An arginine on one of the target's helices sits at the heart of this site, with a pair of tryptophans, a small hydrophobic patch and a run of basic side chains around it. The target is a tRNA (guanine-N(7)-)-methyltransferase from Myxococcia, and the binder is a 75-residue minibinder. Every structure and binding outcome here is computed, not measured.

Target sequence: MGRPEPPVRYDEIAPRAPDGPIDLSSLAPGGGPIELDIGFGRGRSLFERAEAAPEARIVGVELKAKWAWRVEQRRRRLGLDRVVVFAGDARDLLDRAGPDGSVARVFVHFPDPWWKKRHAKRRVLGPSFLDTLARLLEPGGALYVQTDVEARALLYRDLIAAHADFALDGGRGWVEANPFGARSNREARADEDGLPVYRLLAHRLPLGPPAP

Starting binder sequence: MLFSLSRSRRQRFLRRFRRLAQDLHAGDPSAYDELIAFGEENGIDFSDMSADEIISFYQDLKEQFEDLEEDEEDR

Computed backbone of the complex, before any changes:
């Protein structure tokens, strides 16, 4: 209760996905790879990624309506039609999204704030959400997850490693640097402050041969 | 209480917290005890948190103060 109410009711004006099924391939023009930016915050990762990957069609989802609304205003000012952003819960949105196998890369930025998670009922990045991401990702597509709590990173590493449709990159499942030319706001601040970020990179395995 | 501080006091609070978080990450042997005391001065109980958890909390709180400052500018 220590925080004053915001001056604007952002939940009423933020961009929202349509209620029914979502066709990720029709949201933005062009024929480039579809990428998902989950938890884009104030949008640094979206805009840097759009520049680093000029053919990519980027779909962003951010739970905080204020941030989604402000990012949408910036997107409009830049005329950046390849980027589409929604306020909302990525789990709800992506459960009803398709086509299967249509997504080249998924970026998940700091998915579960630690102090709220001590009392949280569900994690964003859990087995069901991984199933959804595996369904949407093309074979060979990338899943990139970042967090700043080591215990959280180990949990996510173990979940991803246990999942039949993903293979972790790197010897311990970490990568030392962000390989995509695009940093989230939180990552950039951690770099400036000399504070840690744990980075997981995995790839969607090919659609399967028969089980062994 | 932290959200009722003036903008300048929130900035001073974050600078001190950042320094302690950096010292903690760097392995300064006094940093954890100093952070516990700093938390107590400010009504925050760090005693059941790991170093990484305290550092993550600093980052979360910085985001919250930035969001509050944006709201103050919009008023």
């Amino acid at each position: 209760m220590g925080r004053p109410e915001p001056p604007v009711r952002y939940d009423e004006i933020a961009p929202r996905a349509p209620d029914g099924p979502i066709d990720l391939s029709s949201l933005a023009p062009g024929g480039g790879p579809i990428e998902l930016d989950i938890g884009f915050g104030r949008g640094r990762s979206l805009f840097e990624r759009a520049e680093a990957a000029p053919e990519a069609r980027i779909v962003g989802v951010e739970l905080k309506a204020k941030w989604a609304w402000r990012v949408e205003q910036r997107r409009r000012r830049l005329g950046l039609d390849r980027v589409v952003v929604f306020a909302g819960d990525a789990r709800d949105l992506l459960d009803r999204a398709g086509p299967d196998g249509s997504v080249a890369r998924v970026f998940v930025h700091f998915p579960d704030p630690w102090w709220k998670k001590r009392h949280a009922k569900r994690r964003v990045l859990g087995p069901s959400f991984l199933d959804t991401l595996a369904r949407l990702l093309e074979p060979g597509g990338a899943l990139y997850v970042q967090t700043d709590v080591e215990a959280r990173a180990l949990l996510y590493r173990d979940l991803i490693a246990a999942h039949a449709d993903f293979a972790l990159d790197g010897g311990r499942g970490w990568v030392e640097a962000n390989p995509f030319g695009a940093r989230s706001n939180r990552e950039a601040r951690a770099d400036e402050d000399g504070l840690p970020v744990y980075r997981l990179l995995a790839h969607r395995l090919p659609l399967g041969p028969p089980a062994p | 209480m932290l959200f009722s501080l003036s903008r300048s006091r929130r900035q001073r609070f974050l600078r001190r917290f950042r320094r302690l978080a950096q010292d903690l990450h760097a392995g300064d042997p006094s940093a954890y005890d100093e952070l516990i005391a700093f938390g107590e001065e400010n009504g925050i109980d760090f005693s059941d948190m790991s170093a990484d958890e305290i550092i993550s909390f600093y980052q979360d709180l910085k985001e919250q103060f930035e969001d509050l400052e944006e709201d103050e500018e919009d008023r």

That arginine is the target's R186, met at the start by S56, D60 and E63 on the binder's third helix. Further along, this helix turns acidic side chains toward the target's R42, K64, K66 and R70, while binder H25, I55 and Y58 lie against target L195. Each variant is made from, and compared with, the reference, meaning the best design so far.

Suppose we swap in F57M and D60T on the third helix. Would that be an upgrade? Yes, binding is predicted to improve, and both mutations enter the reference. Binder M57 rests on target W115, whereas the phenylalanine had no lasting contact. T60 still touches that tryptophan and trades a salt bridge to target R186 for a hydrogen bond. A flexible methionine and an uncharged threonine may suit this aromatic surface, though their contributions cannot be separated.

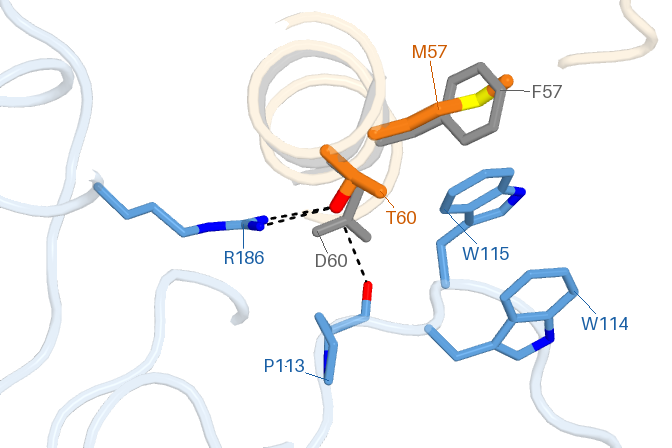
F57M and D60T, with old side chains in gray, new ones in orange, and target P113, W114, W115 and R186 in blue. Here and below, any dashes link polar atoms that lie close in one sampled model; some don't hold up in repeat predictions, and the text doesn't count them.

Can you tell whether T60W, E63W and L68E damage the interface? Yes, predicted binding suffers badly, and the variant finds no reliable placement. In the reference, T60 hydrogen-bonds to target R186, E63 pairs with target R186 and R189, and L68 touches target P4. Two bulky rings probably crowd the arginines while depriving them of polar partners.

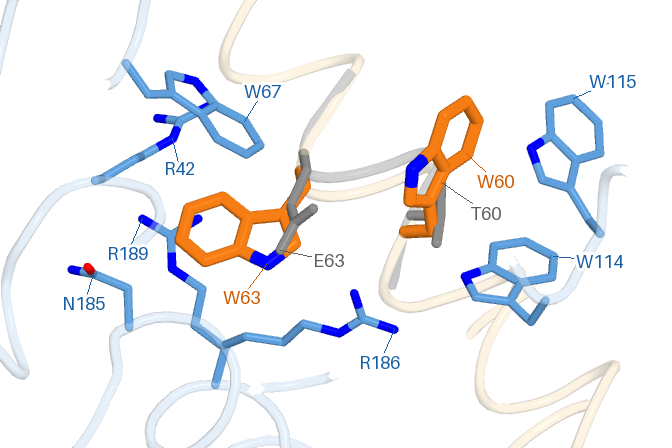
T60W and E63W beside target R42, W67, W114, W115, R186 and R189.

Could S56D and E66K boost affinity? No, they are expected to reduce it sharply, and no convincing complex emerges. Binder S56 hydrogen-bonds to target D148 and R186, so an aspartate there would put acid beside acid. Lysine at binder position 66 would face target R42 and R189, the glutamate's salt-bridge partners. Either repulsion could be responsible.

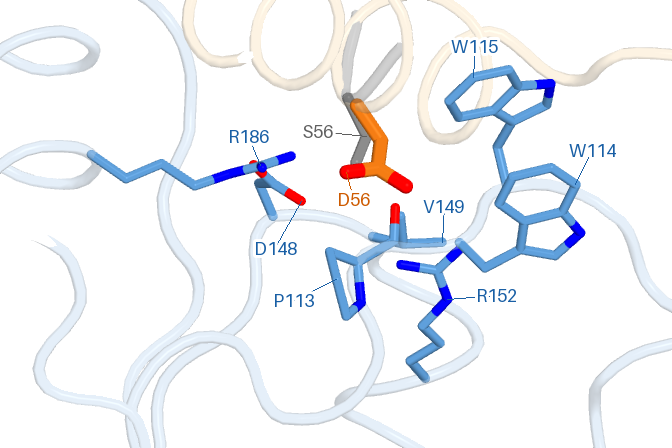
S56D, overlaid on the reference pose, near target W114, D148, V149, R152 and R186.

Does the variant with S56R and E63K bind less well than the reference? Yes, far less well in the prediction, which cannot settle on a pose. Both original side chains engage target R186, and both replacements bring positive charge toward it. Arginine may also be too long for the serine's space.

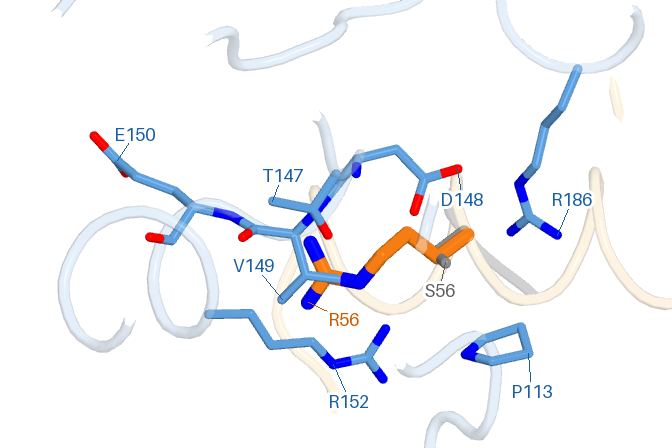
S56R, overlaid on the reference pose, among target D148, V149, E150, R152 and R186.

Say we introduce Q59L and E70D. Is that a step up? No, it is a predicted step down. Binder Q59 leans on target R186, while leucine instead reaches target D148, R189, A190 and L195. The shorter D70 keeps its salt bridge to target R42 but lets go of target K66 and R70. The added packing apparently fails to offset the losses, which include contacts with target R3.

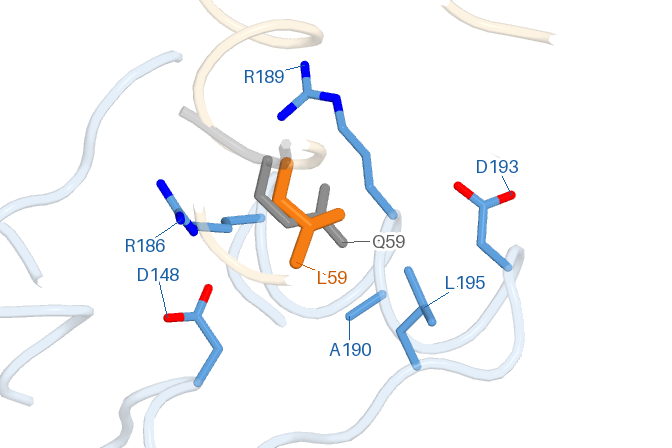
Q59L with target D148, R186, R189, A190, D193 and L195.

Would Y58R and L68N harm the interface? Yes, modelled binding drops steeply. Binder Y58 both hydrogen-bonds to target D193 and covers target L195, whereas arginine offers only a salt bridge to the aspartate. N68 gives up the leucine's contact with target P4. Losing these nonpolar contacts may cost more than new charge pairs return.

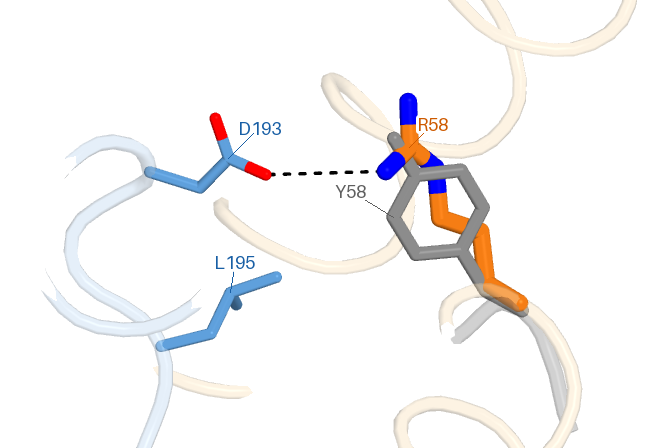
Y58R next to target D193 and L195.

Might K62I and D74G strengthen binding? No, they likely weaken it. Binder I62 lies against target R189 as the lysine does, but G74 has no side chain to keep the salt bridge with target R70. Glycine also tends to loosen helices, which could add to the cost.

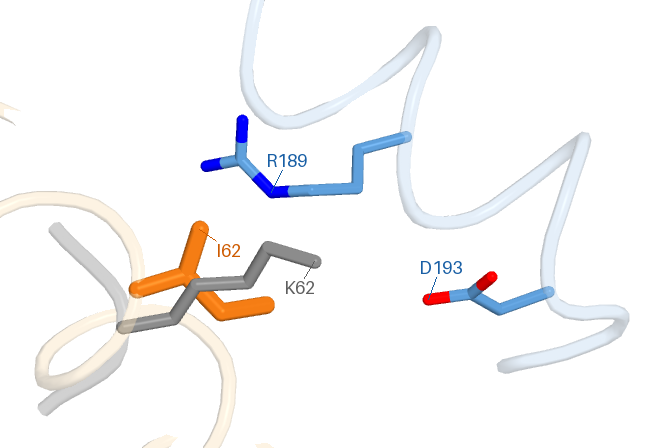
K62I beside target R189 and D193.

Is the variant with K62R, E70D and D74L a poorer binder than the reference? No, it is predicted to do about as well, and the reference stays. Binder R62 gains a salt bridge to target D193, although it sits near the like charge of target R189. D70 retains only target R42, and L74 merely grazes target R70, the aspartate's former partner. Gains and losses seem to cancel.

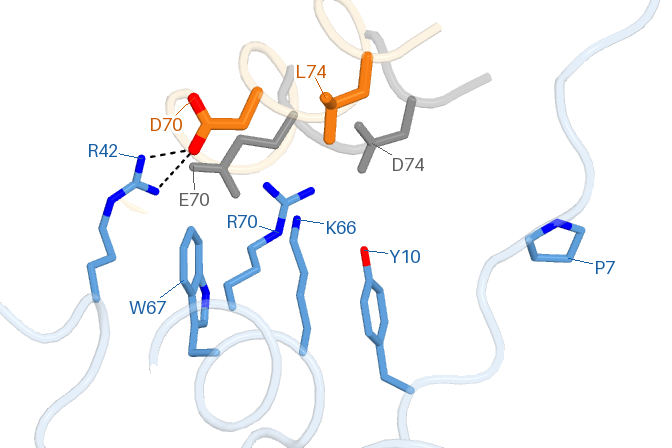
E70D and D74L with target P7, Y10, R42, K66, W67 and R70.

Imagine making M1E, at the binder's N-terminus, together with E63R. Would that be an improvement? No, it is a large computed setback, with no dependable pose. The binder's methionine hardly meets the target, whereas E63 bridges target R186 and R189. Placing another arginine between them is the likelier cause.

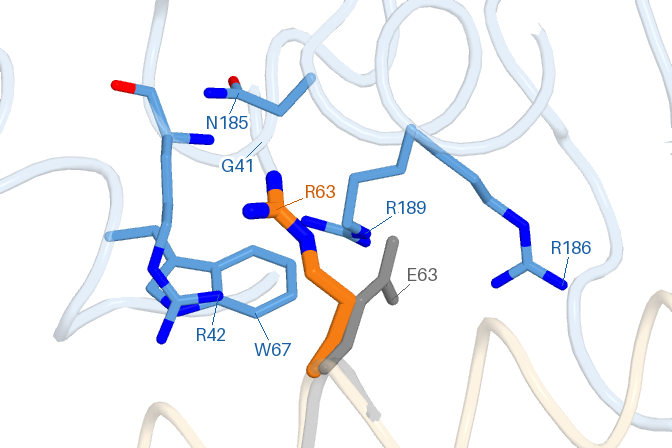
E63R, overlaid on the reference pose, near target R42, W67, N185, R186 and R189.

Can you say whether D67E and D71E hurt the interface? Yes, predicted binding suffers greatly, although the charges are unchanged. Binder D67 forms salt bridges with target R3, R42, K64 and K66 and hydrogen-bonds to target W67. Glutamate keeps only the K64 bridge and some contact with the tryptophan. Binder E71 loses target P6 and P7 and just brushes K66. This network appears to depend on side-chain length as well as charge.

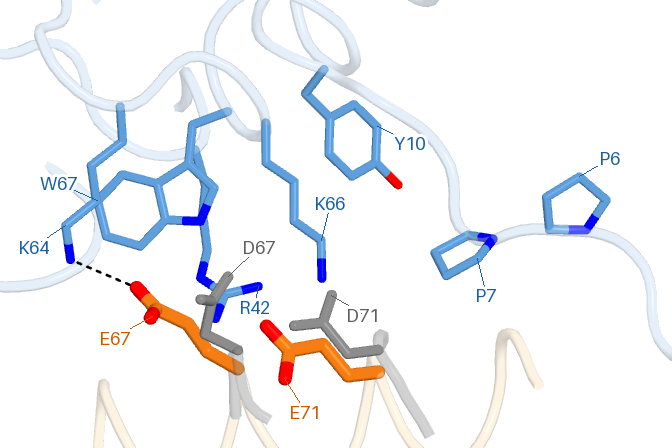
D67E and D71E among target P6, P7, R42, K64, K66 and W67.

Could Q59F and D74L tighten the binder's hold? No, they are expected to loosen it. F59 spreads over target R186, R189, A190 and L195, but the neighboring binder Y58 loses its contacts with target D193 and L195, perhaps displaced by the new ring. L74 exchanges the salt bridge to target R70 for contact with target P7.

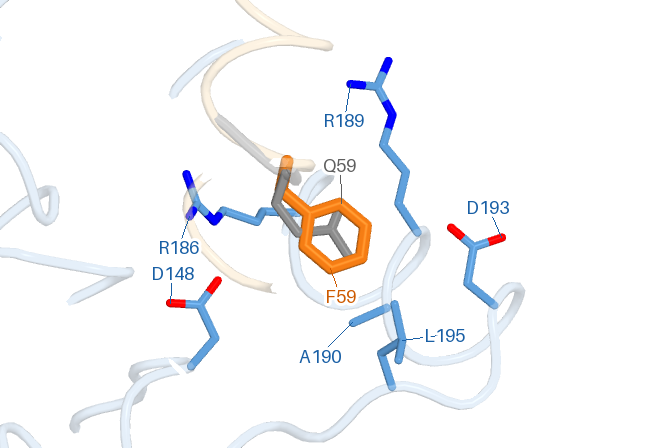
Q59F with target D148, R186, R189, A190, D193 and L195.

Does the variant carrying D52N, E66D and E70R fall short of the reference? Yes, by a wide predicted margin, and its position on the target is uncertain. N52 would remove a charge near target E150, which seems harmless. However, D66 may be too short to reach both target R42 and R189, and the binder's new arginine would confront target R42 and K66.

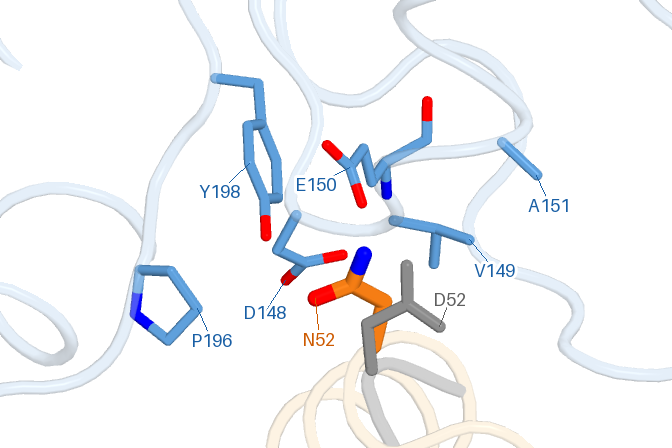
D52N, overlaid on the reference pose, beside target D148, V149, E150 and Y198.

Suppose H25L goes into the first helix, M49I into a loop and I55L into the third helix. Is that an upgrade? No, it is a major downgrade in modelled binding. Binder H25 sits on target L195 and P196, while leucine only skims target G194. L55 still meets target L195, and binder position 49 has no stable contact either way. The histidine's lost packing is the most visible explanation, though it is not tested alone.

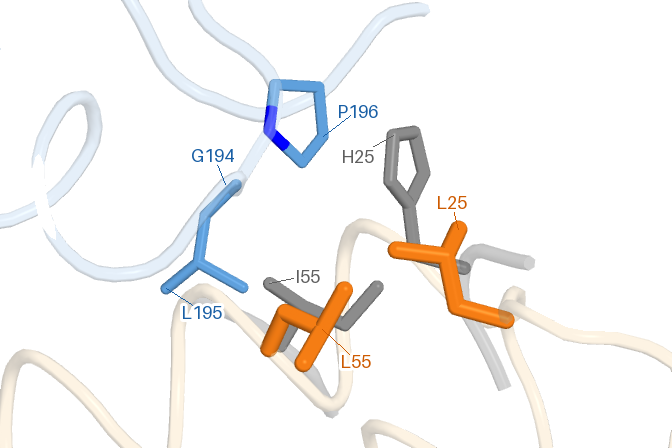
H25L and I55L against target G194, L195 and P196.

Do H25R, M57F and T60D damage the interface? Yes, binding likely suffers heavily. Two of these restore starting residues: F57 and D60 both touch target W115, and D60 regains its salt bridge to target R186. Binder R25 keeps target P196 but loses L195. Undoing the earlier gain and disturbing this hydrophobic patch may both contribute.

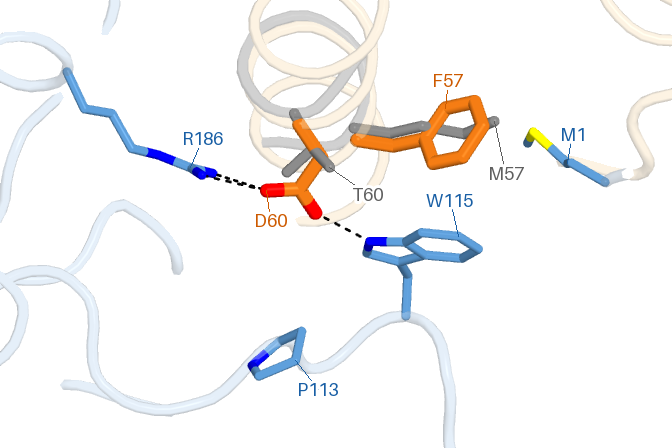
M57F and T60D with target M1, P113, W115 and R186.

Could D52S, K62R and E70D raise affinity? Yes, they are predicted to, and all three join the reference. Binder S52 keeps the hydrogen bond to the backbone of target E150 and nestles against that residue and V149, without the aspartate's like charge. R62 stays on target R189, and D70 holds target R42. Since those two mutations were neutral alongside D74L, relief of repulsion at binder position 52 is a plausible, unisolated source of the gain.

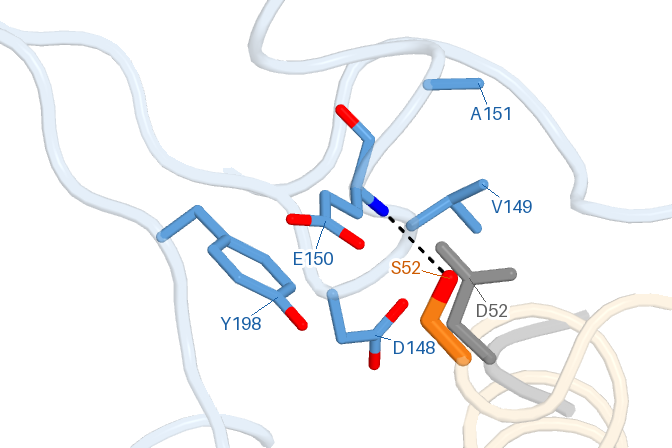
D52S beside target D148, V149, E150, A151 and Y198.

Does the variant with S56P, Q59M and R75K bind less well than this reference? Yes, less well by prediction. Proline lacks the hydroxyl with which S56 engages target D148 and R186, and nearby binder S52 loses its hydrogen bond to target E150. M59 adds contact with target R189 and A190, while binder position 75 remains free. The lost hydrogen bonds probably outweigh the extra packing.

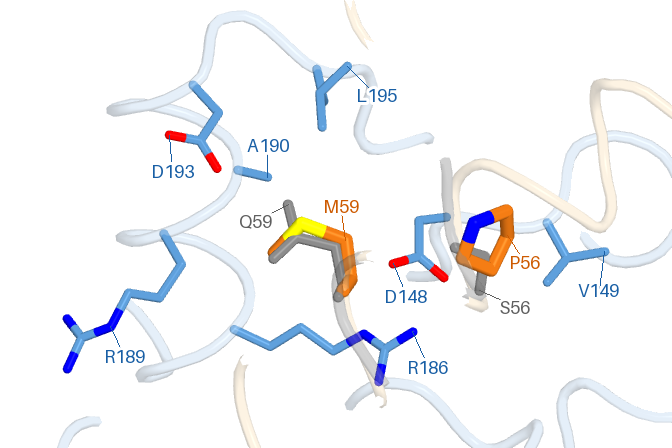
S56P and Q59M among target D148, V149, R186, R189 and A190.

What if we put in S56D, T60E and R75H? Would binding benefit? No, it is computed to be far weaker. D56 and E60 both form salt bridges with target R186, and D56 adds one with target R152, but it also sits close to the acidic target D148. E60 abandons the threonine's packing against target W114 and W115, and H75 makes no lasting contact. New salt bridges seem unable to repay the repulsion and lost packing.

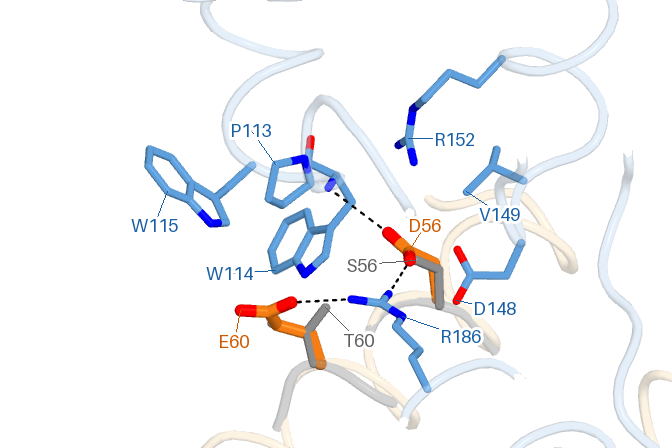
S56D and T60E with target W114, W115, D148, R152 and R186.

Can you judge whether S30G and Q59L impair the interface? No, binding likely holds level, and the reference is kept. Binder position 30, on the second helix, has no stable target contact. L59 again leaves target R186 for D148, R189, A190 and L195, while binder D67 loses its hydrogen bond to target W67. The broader packing brings no evident net gain.

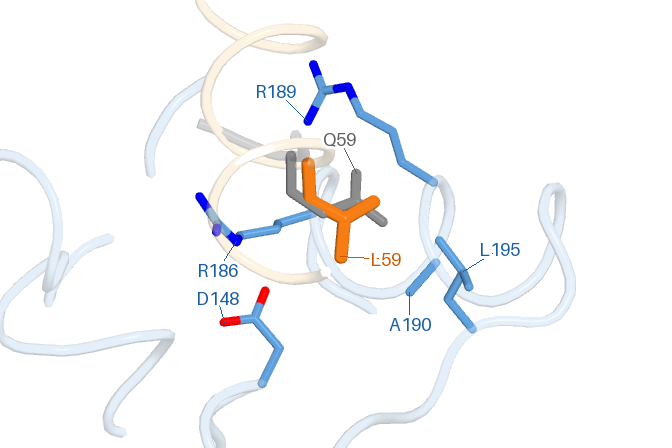
Q59L beside target D148, R186, R189, A190 and L195.

The best design overall carries D52S, F57M, D60T, K62R and E70D. It is predicted to bind far better than the starting design, with a confidently modelled interface.

Its sequence: MLFSLSRSRRQRFLRRFRRLAQDLHAGDPSAYDELIAFGEENGIDFSDMSASEIISMYQTLREQFEDLEDDEEDR

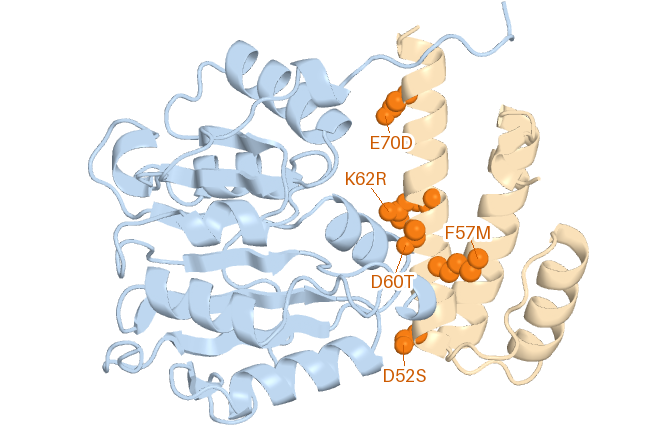
The whole final complex, with the target in pale blue, the binder in pale orange, and side chains that differ from the start as orange spheres.

The predictions favor a binder whose third helix surrounds target R186 with a small hydrogen-bonding serine at 56, a threonine at 60 and a glutamate at 63. Nearby they favor uncharged side chains, with binder S52 beside target E150, and M57 and T60 against the target's W114 and W115 pair. The target's L195 and P196 patch is best served by binder H25, I55 and Y58. Its basic stretch calls for acids at binder positions 66, 67, 70, 71 and 74, with the short aspartates preferred at 67 and 71.

The predictions argue against positive charge at binder positions 63, 66 and 70, charged residues or proline at 56, acids or bulky rings at 60, and giving up the rings at 25 and 58. Hydrophobic residues at 59 add contacts, yet no variant carrying one improves predicted binding. Because the mutations come in groups, each of these preferences is an inference, but together they favor side chains that fit the local charge and space over those that simply touch more of the target.